Student: The target is a HotDog ACOT-type domain-containing protein from Eubacteriales.

Target sequence: MELATRKFVRPEHLNHHQTLYAGYISECMTEAAFIALACTLGHTDHVVLAAMNDIRITKPTKAGEIVELFWEVSHVGTTSVEFRITGQSMLNQENRFSGKIVFVTVDDEGKKTPHHLKS

Starting nanobody, numbered sequentially along the chain: DVQLVESGGGLVQPGGSLRLSCAASGDISNIVLMGWYRQAPGKQRELVATISSDGYTNYADSVKGRFTISRDNAKNTVYLQMNSLRPEDTAVYYCNAISEIRPDLFIHYWGQGTLVTVSS

Folding the sequences together gives this model.
């Protein structure tokens, strides 16, 4: 797995139970997936986020923690690429959440087109 | 650069208490998190406790209820109050500081360590 980004968890990122808000987790995972896409394709042009699958929050995260978001390619289709994103505590490497993000490559008219990545 | 100076280690009997201090100096304005790690002989360095610049604390399960991390912002110093010490708490304790120098870009700083020995 490769590191995409790190996030310092602040109070505004929390739900009313004082743990990391699921909406913010999804935002961080999307950002990490775009970084993964840039690393894999060399660009982010002519792509559409098609799906977010298997989002799991396995343990709570609190303010004052730093979360590291890691990525790996989990599937390569003809016109698509799927990344597995994992969020870990930087302090103890404990897994906190995970999910899968799918991008589809498109042409100027928005139609699916091959990306030519090797599977 | 950030410099971290630890103090307060020593020899203590089981059930005893010690208070560690870590004074930060240098380019401290970007520090978002300070804390303590420990490393026992033959073991990996492990998290003990952290405190954010806003005062949020986190503890390893093995020390919850026995150790308390605190901060004196005027002195740029963090403290680790260690109560009910056990032989398994014997380790070199390292102060850590993390600076956020740009959004989502973090640098770690470490102290030289202070030895805590818990034995009869």
């Amino acid at each position: 797995m490769e590191l995409a980004t790190r996030k310092f968890v602040r109070p505004e990122h929390l739900n009313h139970h004082q743990t990391l808000y699921a909406g913010y987790i999804s935002e961080c995972m999307t950002e990490a997936a775009f970084i993964a896409l840039a690393c894999t394709l060399g660009h982010t042009d002519h792509v559409v986020l098609a799906a977010m699958n298997d989002i799991r929050i396995t343990k709570p995260t609190k303010a004052g923690e730093i979360v590291e978001l890691f990525w790996e390619v989990s599937h390569v289709g003809t016109t698509s690429v799927e990344f597995r994103i994992t969020g870990q505590s930087m302090l103890n490497q404990e897994n906190r959440f995970s999910g899968k993000i799918v991008f589809v490559t498109v042409d100027d008219e928005g139609k699916k087109t091959p990306h030519h990545l090797k599977s | 650069d950030v410099q971290l100076v630890e103090s307060g280690g020593g020899l203590v009997q089981p059930g005893g208490s010690l208070r560690l201090s870590c004074a930060a100096s240098g380019d401290i304005s970007n520090i978002v998190l300070m804390g303590w790690y420990r490393q026992a002989p033959g073991k990996q360095r492990e998290l003990v406790a952290t405190i954010s610049s806003d005062g949020y604390t986190n503890y390893a399960d093995s020390v919850k209820g026995r150790f308390t991390i605190s901060r004196d912002n005027a002195k740029n110093t963090v403290y680790l109050q260690m109560n009910s010490l056990r032989p398994e708490d014997t380790a070199v304790y390292y102060c850590n500081a993390i600076s956020e120098i740009r959004p989502d870009l973090f640098i770690h700083y470490w102290g030289q360590g202070t030895l805590v020995t818990v034995s009869s």

Every structure and binding verdict here comes from computation rather than experiment.

What happens to the nanobody with Y56F and F106I together?

Tutor: Computed binding goes down sharply, and the mutant has no reliable placement on the target. In the parent sequence, Y56 in CDR2 rests against the target's P11 and A63, while F106 in CDR3 lies across its R6, F8 and I66. One mutation removes a hydroxyl and the other a flat aromatic ring. Either could be responsible, and neither is kept.

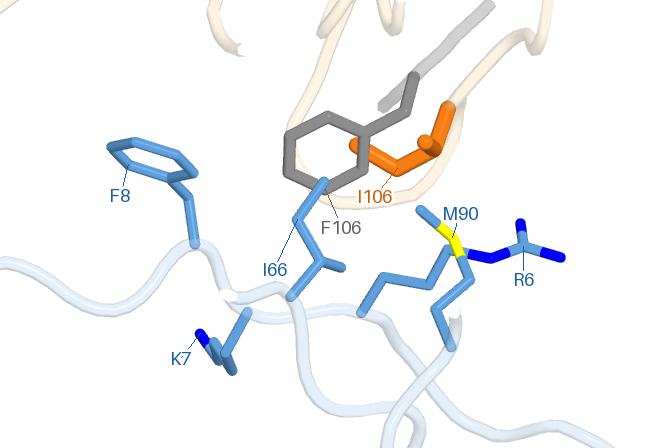
F106I near target R6, K7, F8, I66 and M90, with the old side chain gray, the new one orange and target residues blue. Each close-up shows one of several predicted models, with close polar atoms joined by dashes; the text follows the consensus of the predictions, so the two can differ.

Student: What about T50M with F106V?

Tutor: That pair is predicted to be very harmful, again leaving no dependable complex. T50 in CDR2 touches the target's L91, where a longer methionine may not fit. Valine at 106 is probably too short to span the three target residues that phenylalanine covers. The two effects can't be separated, and the parent sequence stays.

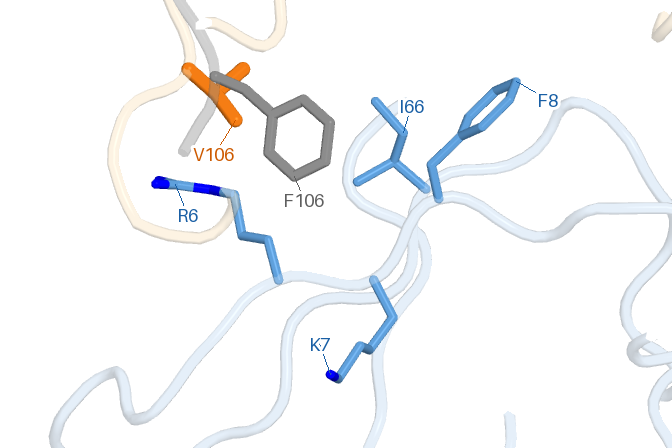
F106V laid onto the parent's pose beside target R6, K7, F8 and I66.

Student: And S52Y alone?

Tutor: Computed binding goes down a long way. S52 in CDR2 only grazes the target's F8 and G64, but a light contact need not mean spare room. The mutant finds no convincing pose, which suggests that tyrosine is too bulky here, so serine stays.

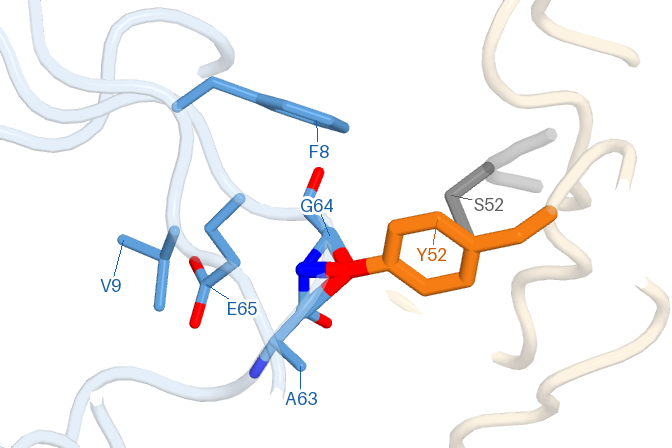
S52Y near target F8, V9, A63, G64 and E65.

Student: How does Y56D fare?

Tutor: It is predicted to be strongly harmful, and the model can no longer place the nanobody with confidence. The target's P11 and A63 offer nonpolar surfaces that suit a tyrosine ring. Aspartate likely loses that cover and brings a charge that is costly to shield from water. It is discarded.

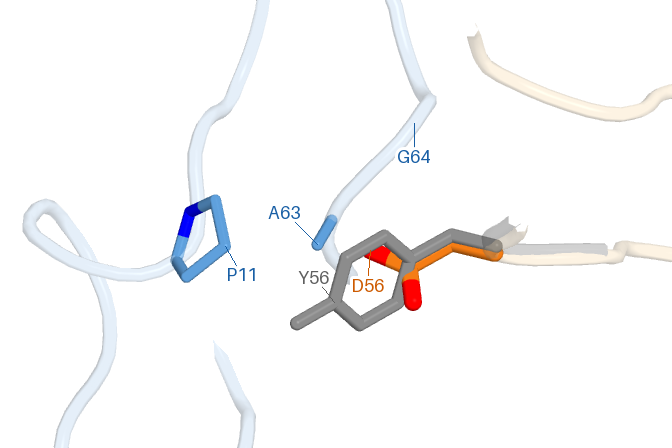
Y56D overlaid on the parent's pose near target P11, A63 and G64.

Student: Next are D104S and H108F, both in CDR3.

Tutor: Together they are predicted to be helpful. D104 forms a salt bridge with the target's K7, but also sits near its negatively charged E31. Serine gives up the bridge and instead hydrogen-bonds to K7 and the backbone of target R6, presumably escaping the repulsion.

At 108, histidine contacts the target's M90, whereas the more hydrophobic phenylalanine reaches both M90 and R6. The nanobody's L33 also gains a contact with target I66. The credit belongs to the pair, and both mutations enter the parent sequence.

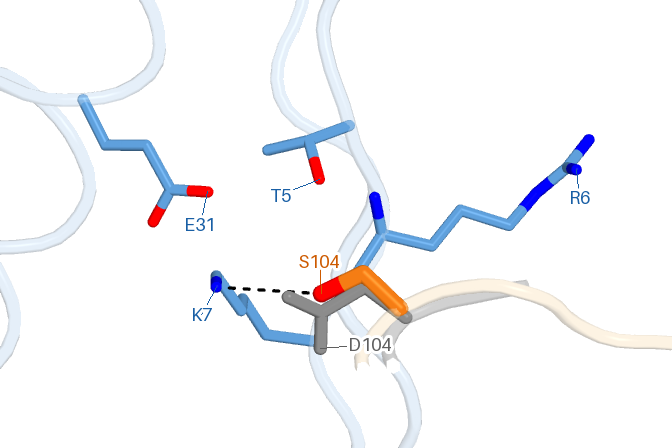
D104S among target T5, R6, K7 and E31.

Student: On that background, what do N58Y and I101P do?

Tutor: Computed binding goes up, and both are carried forward. N58 in CDR2 only brushes the target from K62 to E65. Tyrosine sets its ring against the target's L91 and forms a hydrogen bond with N92, a sensible match for a loop with nonpolar and polar groups side by side.

Position 101 in CDR3 has no lasting target contact with either residue, though proline might stiffen the loop, so the gain can't be assigned to tyrosine alone. Elsewhere, the nanobody's F106 adds target K7 to its contacts, while L33 loses target I66.

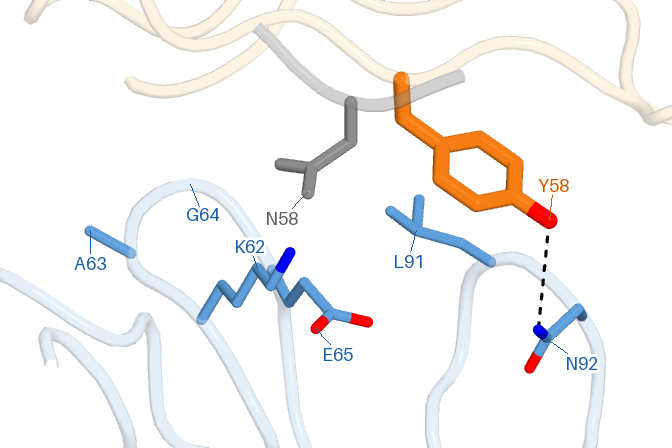
N58Y with target K62, A63, G64, E65, L91 and N92.

Student: What if V32W is combined with Y56F?

Tutor: The combination is predicted to be severely harmful and is dropped. V32 in CDR1 sits against the target's F8, and the much larger tryptophan may crowd it, though there is no trustworthy pose to inspect. Y56F has again come with another mutation, so whether the hydroxyl of Y56 matters is unresolved.

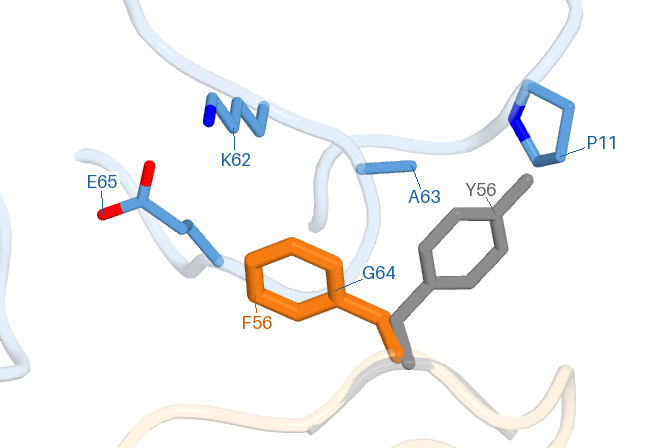
Y56F superimposed on the parent's pose near target P11, K62, A63, G64 and E65.

Student: What does Y56D do in the current parent sequence?

Tutor: Computed binding again goes down steeply, with no credible complex. The contacts added at 58, 104 and 108 apparently can't make up for taking the ring away from the target's P11 and A63. Tyrosine remains.

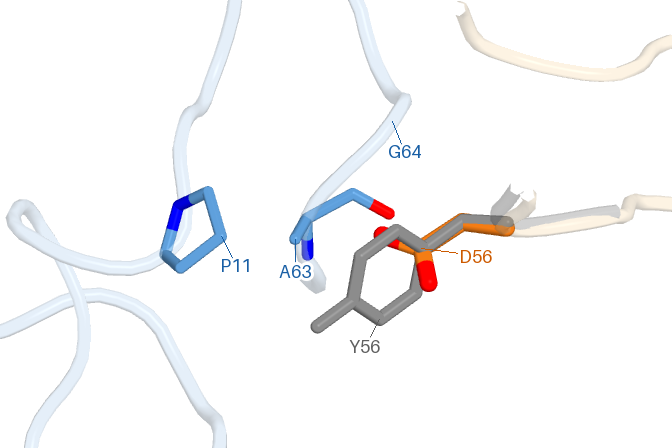
Y56D placed on the parent's pose alongside target P11, A63 and G64.

Student: How about R102L?

Tutor: It is predicted to be harmless, with computed binding about level. Neither arginine nor leucine at this CDR3 position keeps a contact with the target, which probably explains why losing a charge matters so little. With nothing gained, the parent sequence keeps R102.

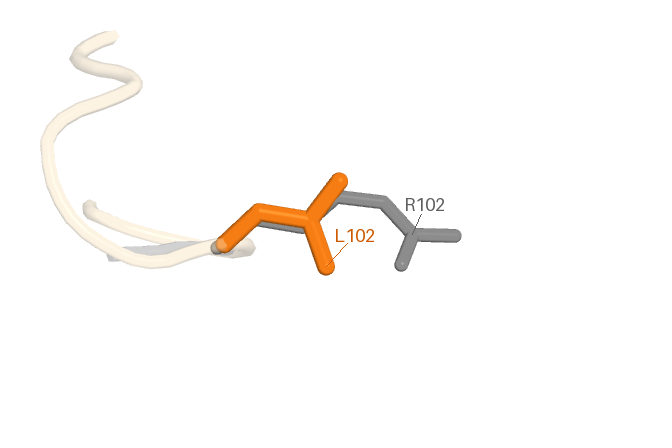
R102L, with no target residue close enough to be drawn.

Student: And S53V?

Tutor: This mutation is predicted to be helpful and joins the parent sequence. S53 in CDR2 just skims the target's F8, while valine settles against it. A small branched hydrocarbon is plausibly a better partner for that aromatic ring than a hydroxyl is. The nanobody's L33 also regains target I66. Because the mutation comes alone, the improvement can be credited to it.

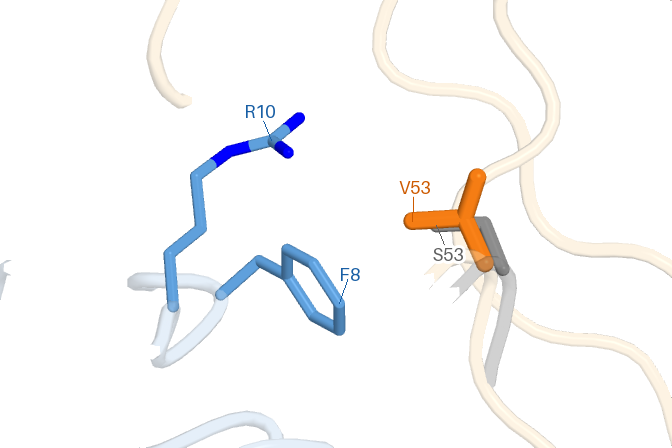
S53V next to target F8 and R10.

Student: What does V32Y give?

Tutor: Computed binding goes down heavily, and no pose is well supported. The mutant gives up valine's contact with the target's F8 for a far larger side chain. Along with the earlier mutant containing V32W, this suggests that the space suits something compact. V32 is retained.

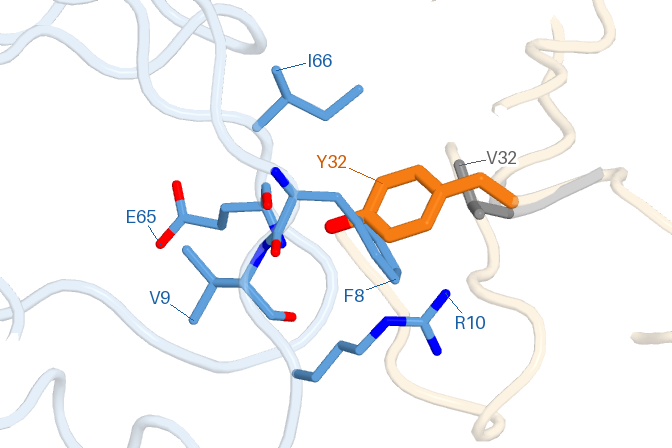
V32Y laid onto the parent's pose among target F8, V9, R10, E65 and I66.

Student: Suppose Y58N is paired with I107V.

Tutor: The pair is predicted to be harmful and isn't kept. Returning to asparagine at 58 loses the contact with the target's L91 and leaves only a faint touch on its E65. The nanobody's L33 also slips off target I66. Position 107 in CDR3 makes no steady target contact either way, so the missing tyrosine is the likelier cause, although an indirect effect of I107V remains possible.

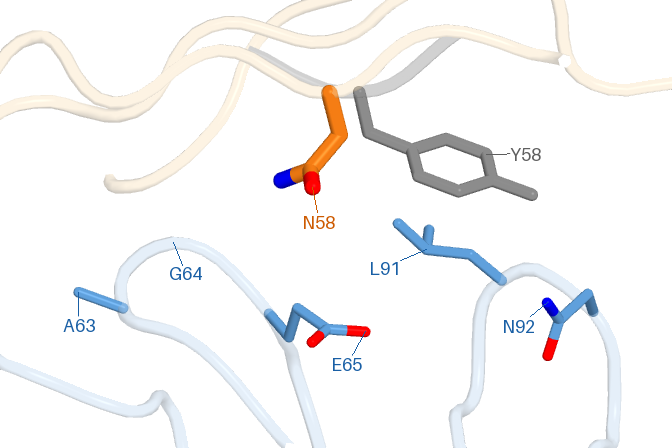
Y58N near target A63, G64, E65, L91 and N92.

Student: What about D54F with S104A?

Tutor: Computed binding goes down, so the parent sequence stands. D54 in CDR2 contacts the target's P11, and phenylalanine extends that to F8 and R10, while the nanobody's S52 gains target G64. But Y56 loses target P11 and L33 loses target I66, so the new ring may be displacing its neighbors.

Meanwhile, alanine at 104 has no hydroxyl. The hydrogen bonds to the target's R6 and K7 disappear, leaving only glancing contacts. Either mutation could account for the decline.

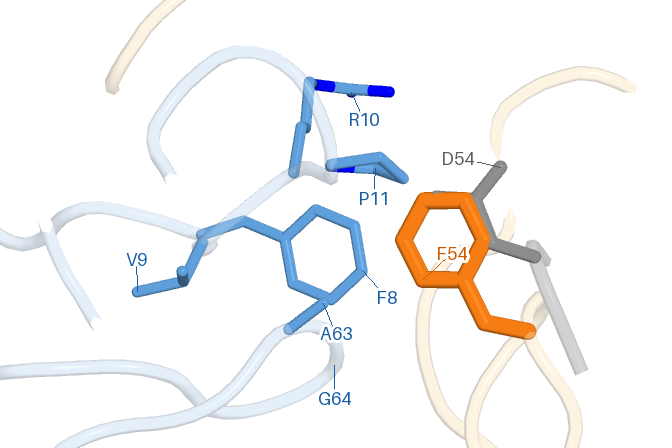
D54F with target F8, V9, R10, P11, A63 and G64.

Student: And Y56D, now that V53 is present?

Tutor: Once more it is predicted to be very harmful, without a reliable pose, and is rejected. The same result in three backgrounds suggests that the target's P11 and A63 patch is poorly served by a short, charged side chain.

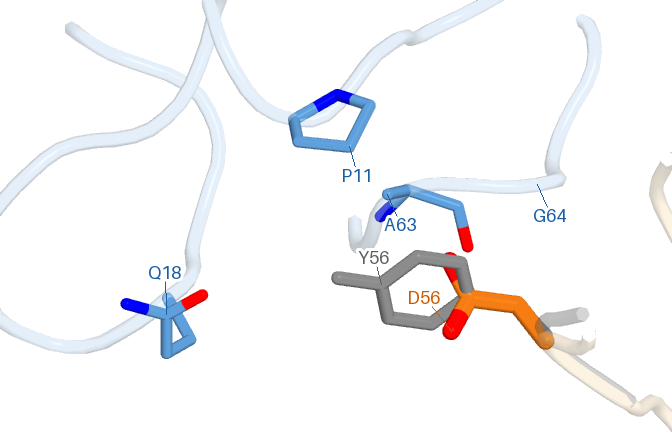
Y56D overlaid on the parent's pose near target P11, Q18, A63 and G64.

Student: How does S104H compare with the parent sequence?

Tutor: With histidine, computed binding goes down. It still hydrogen-bonds to the target's K7 and also leans against it, but the bond to the R6 backbone is gone. Serine is probably small enough to bring its hydroxyl close to that strand in a way the ring can't, and it stays.

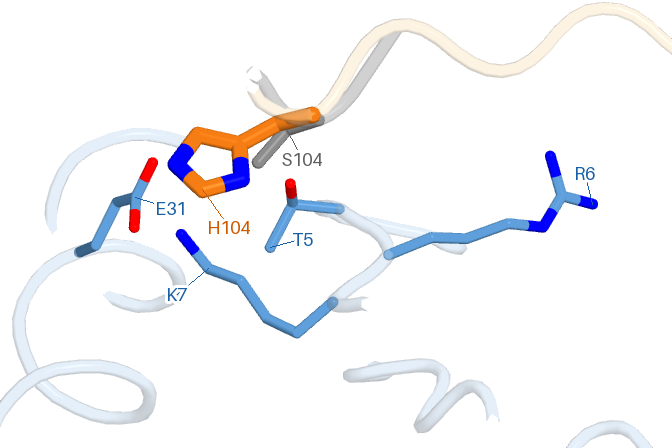
S104H among target T5, R6, K7 and E31.

Student: What is the effect of V53I and F108H?

Tutor: They are predicted to be harmful together, and neither is adopted. Isoleucine at 53 contacts the target's F8 just as valine does. Histidine at 108, however, loses target R6 and hardly reaches M90, and the nanobody's L33 parts from target I66. The contacts point toward F108H, but the extra bulk of isoleucine could contribute.

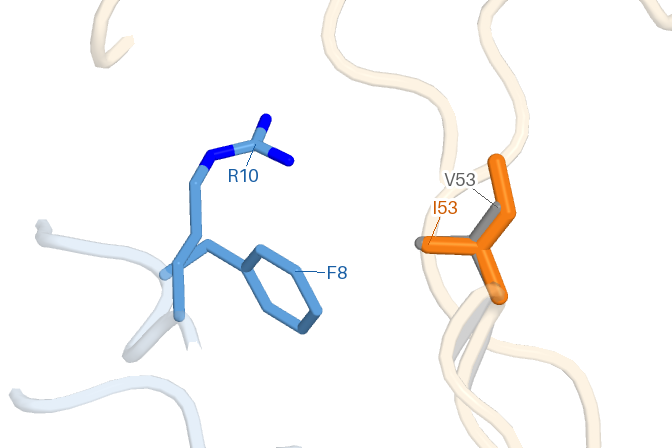
V53I beside target F8 and R10.

Student: And F106K?

Tutor: Computed binding goes down drastically, with no believable placement, so phenylalanine stays. F106 lies across the target's R6, K7, F8 and I66. Lysine would remove the ring and put a positive charge beside two positive residues. The earlier mutants with isoleucine or valine here also fare very badly, so losing the ring may be the common problem, although both carry a second mutation.

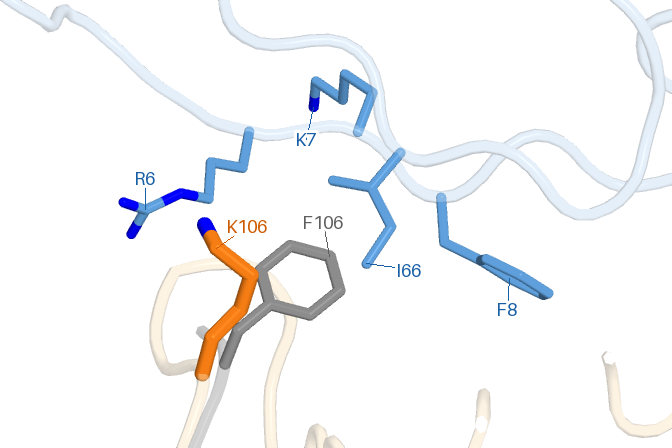
F106K superimposed on the parent's pose near target R6, K7, F8 and I66.

Student: Which design is best overall?

Tutor: It is the parent sequence carrying S53V, N58Y, I101P, D104S and H108F. Its computed binding is far better than that of the starting nanobody, though the predicted interface is only moderately confident.

Final sequence: DVQLVESGGGLVQPGGSLRLSCAASGDISNIVLMGWYRQAPGKQRELVATISVDGYTYYADSVKGRFTISRDNAKNTVYLQMNSLRPEDTAVYYCNAISEPRPSLFIFYWGQGTLVTVSS

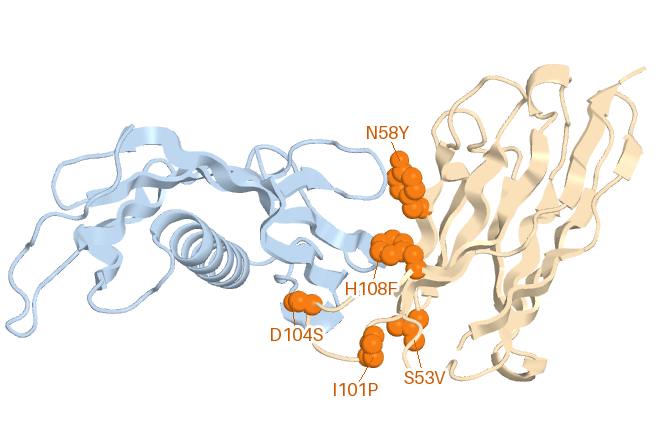
The whole final complex, with the target pale blue, the nanobody pale orange and side chains that differ from the start as orange spheres.

Student: So what does this target want from a binder?

Tutor: The predictions favor a largely nonpolar surface around the target's F8 and I66. The nanobody's compact V32, S52 and V53 gather around F8, its L33 and I98 meet I66, and the ring of F106 spans both while reaching R6 and K7.

They also favor aromatic side chains on the neighboring patches: Y56 on the target's P11 and A63, Y58 with the framework residue L47 on target L91, and F108 on target R6 and M90. The support for Y58 and F108 comes only from paired mutations. At 104, the preference is for a small, neutral side chain that can hydrogen-bond to the target's R6 backbone and K7 without placing a negative charge near its E31.

The predictions argue against large rings at nanobody positions 32 and 52, histidine at 104, and above all against trading the aromatic residues at 56 and 106 for charged ones such as aspartate and lysine.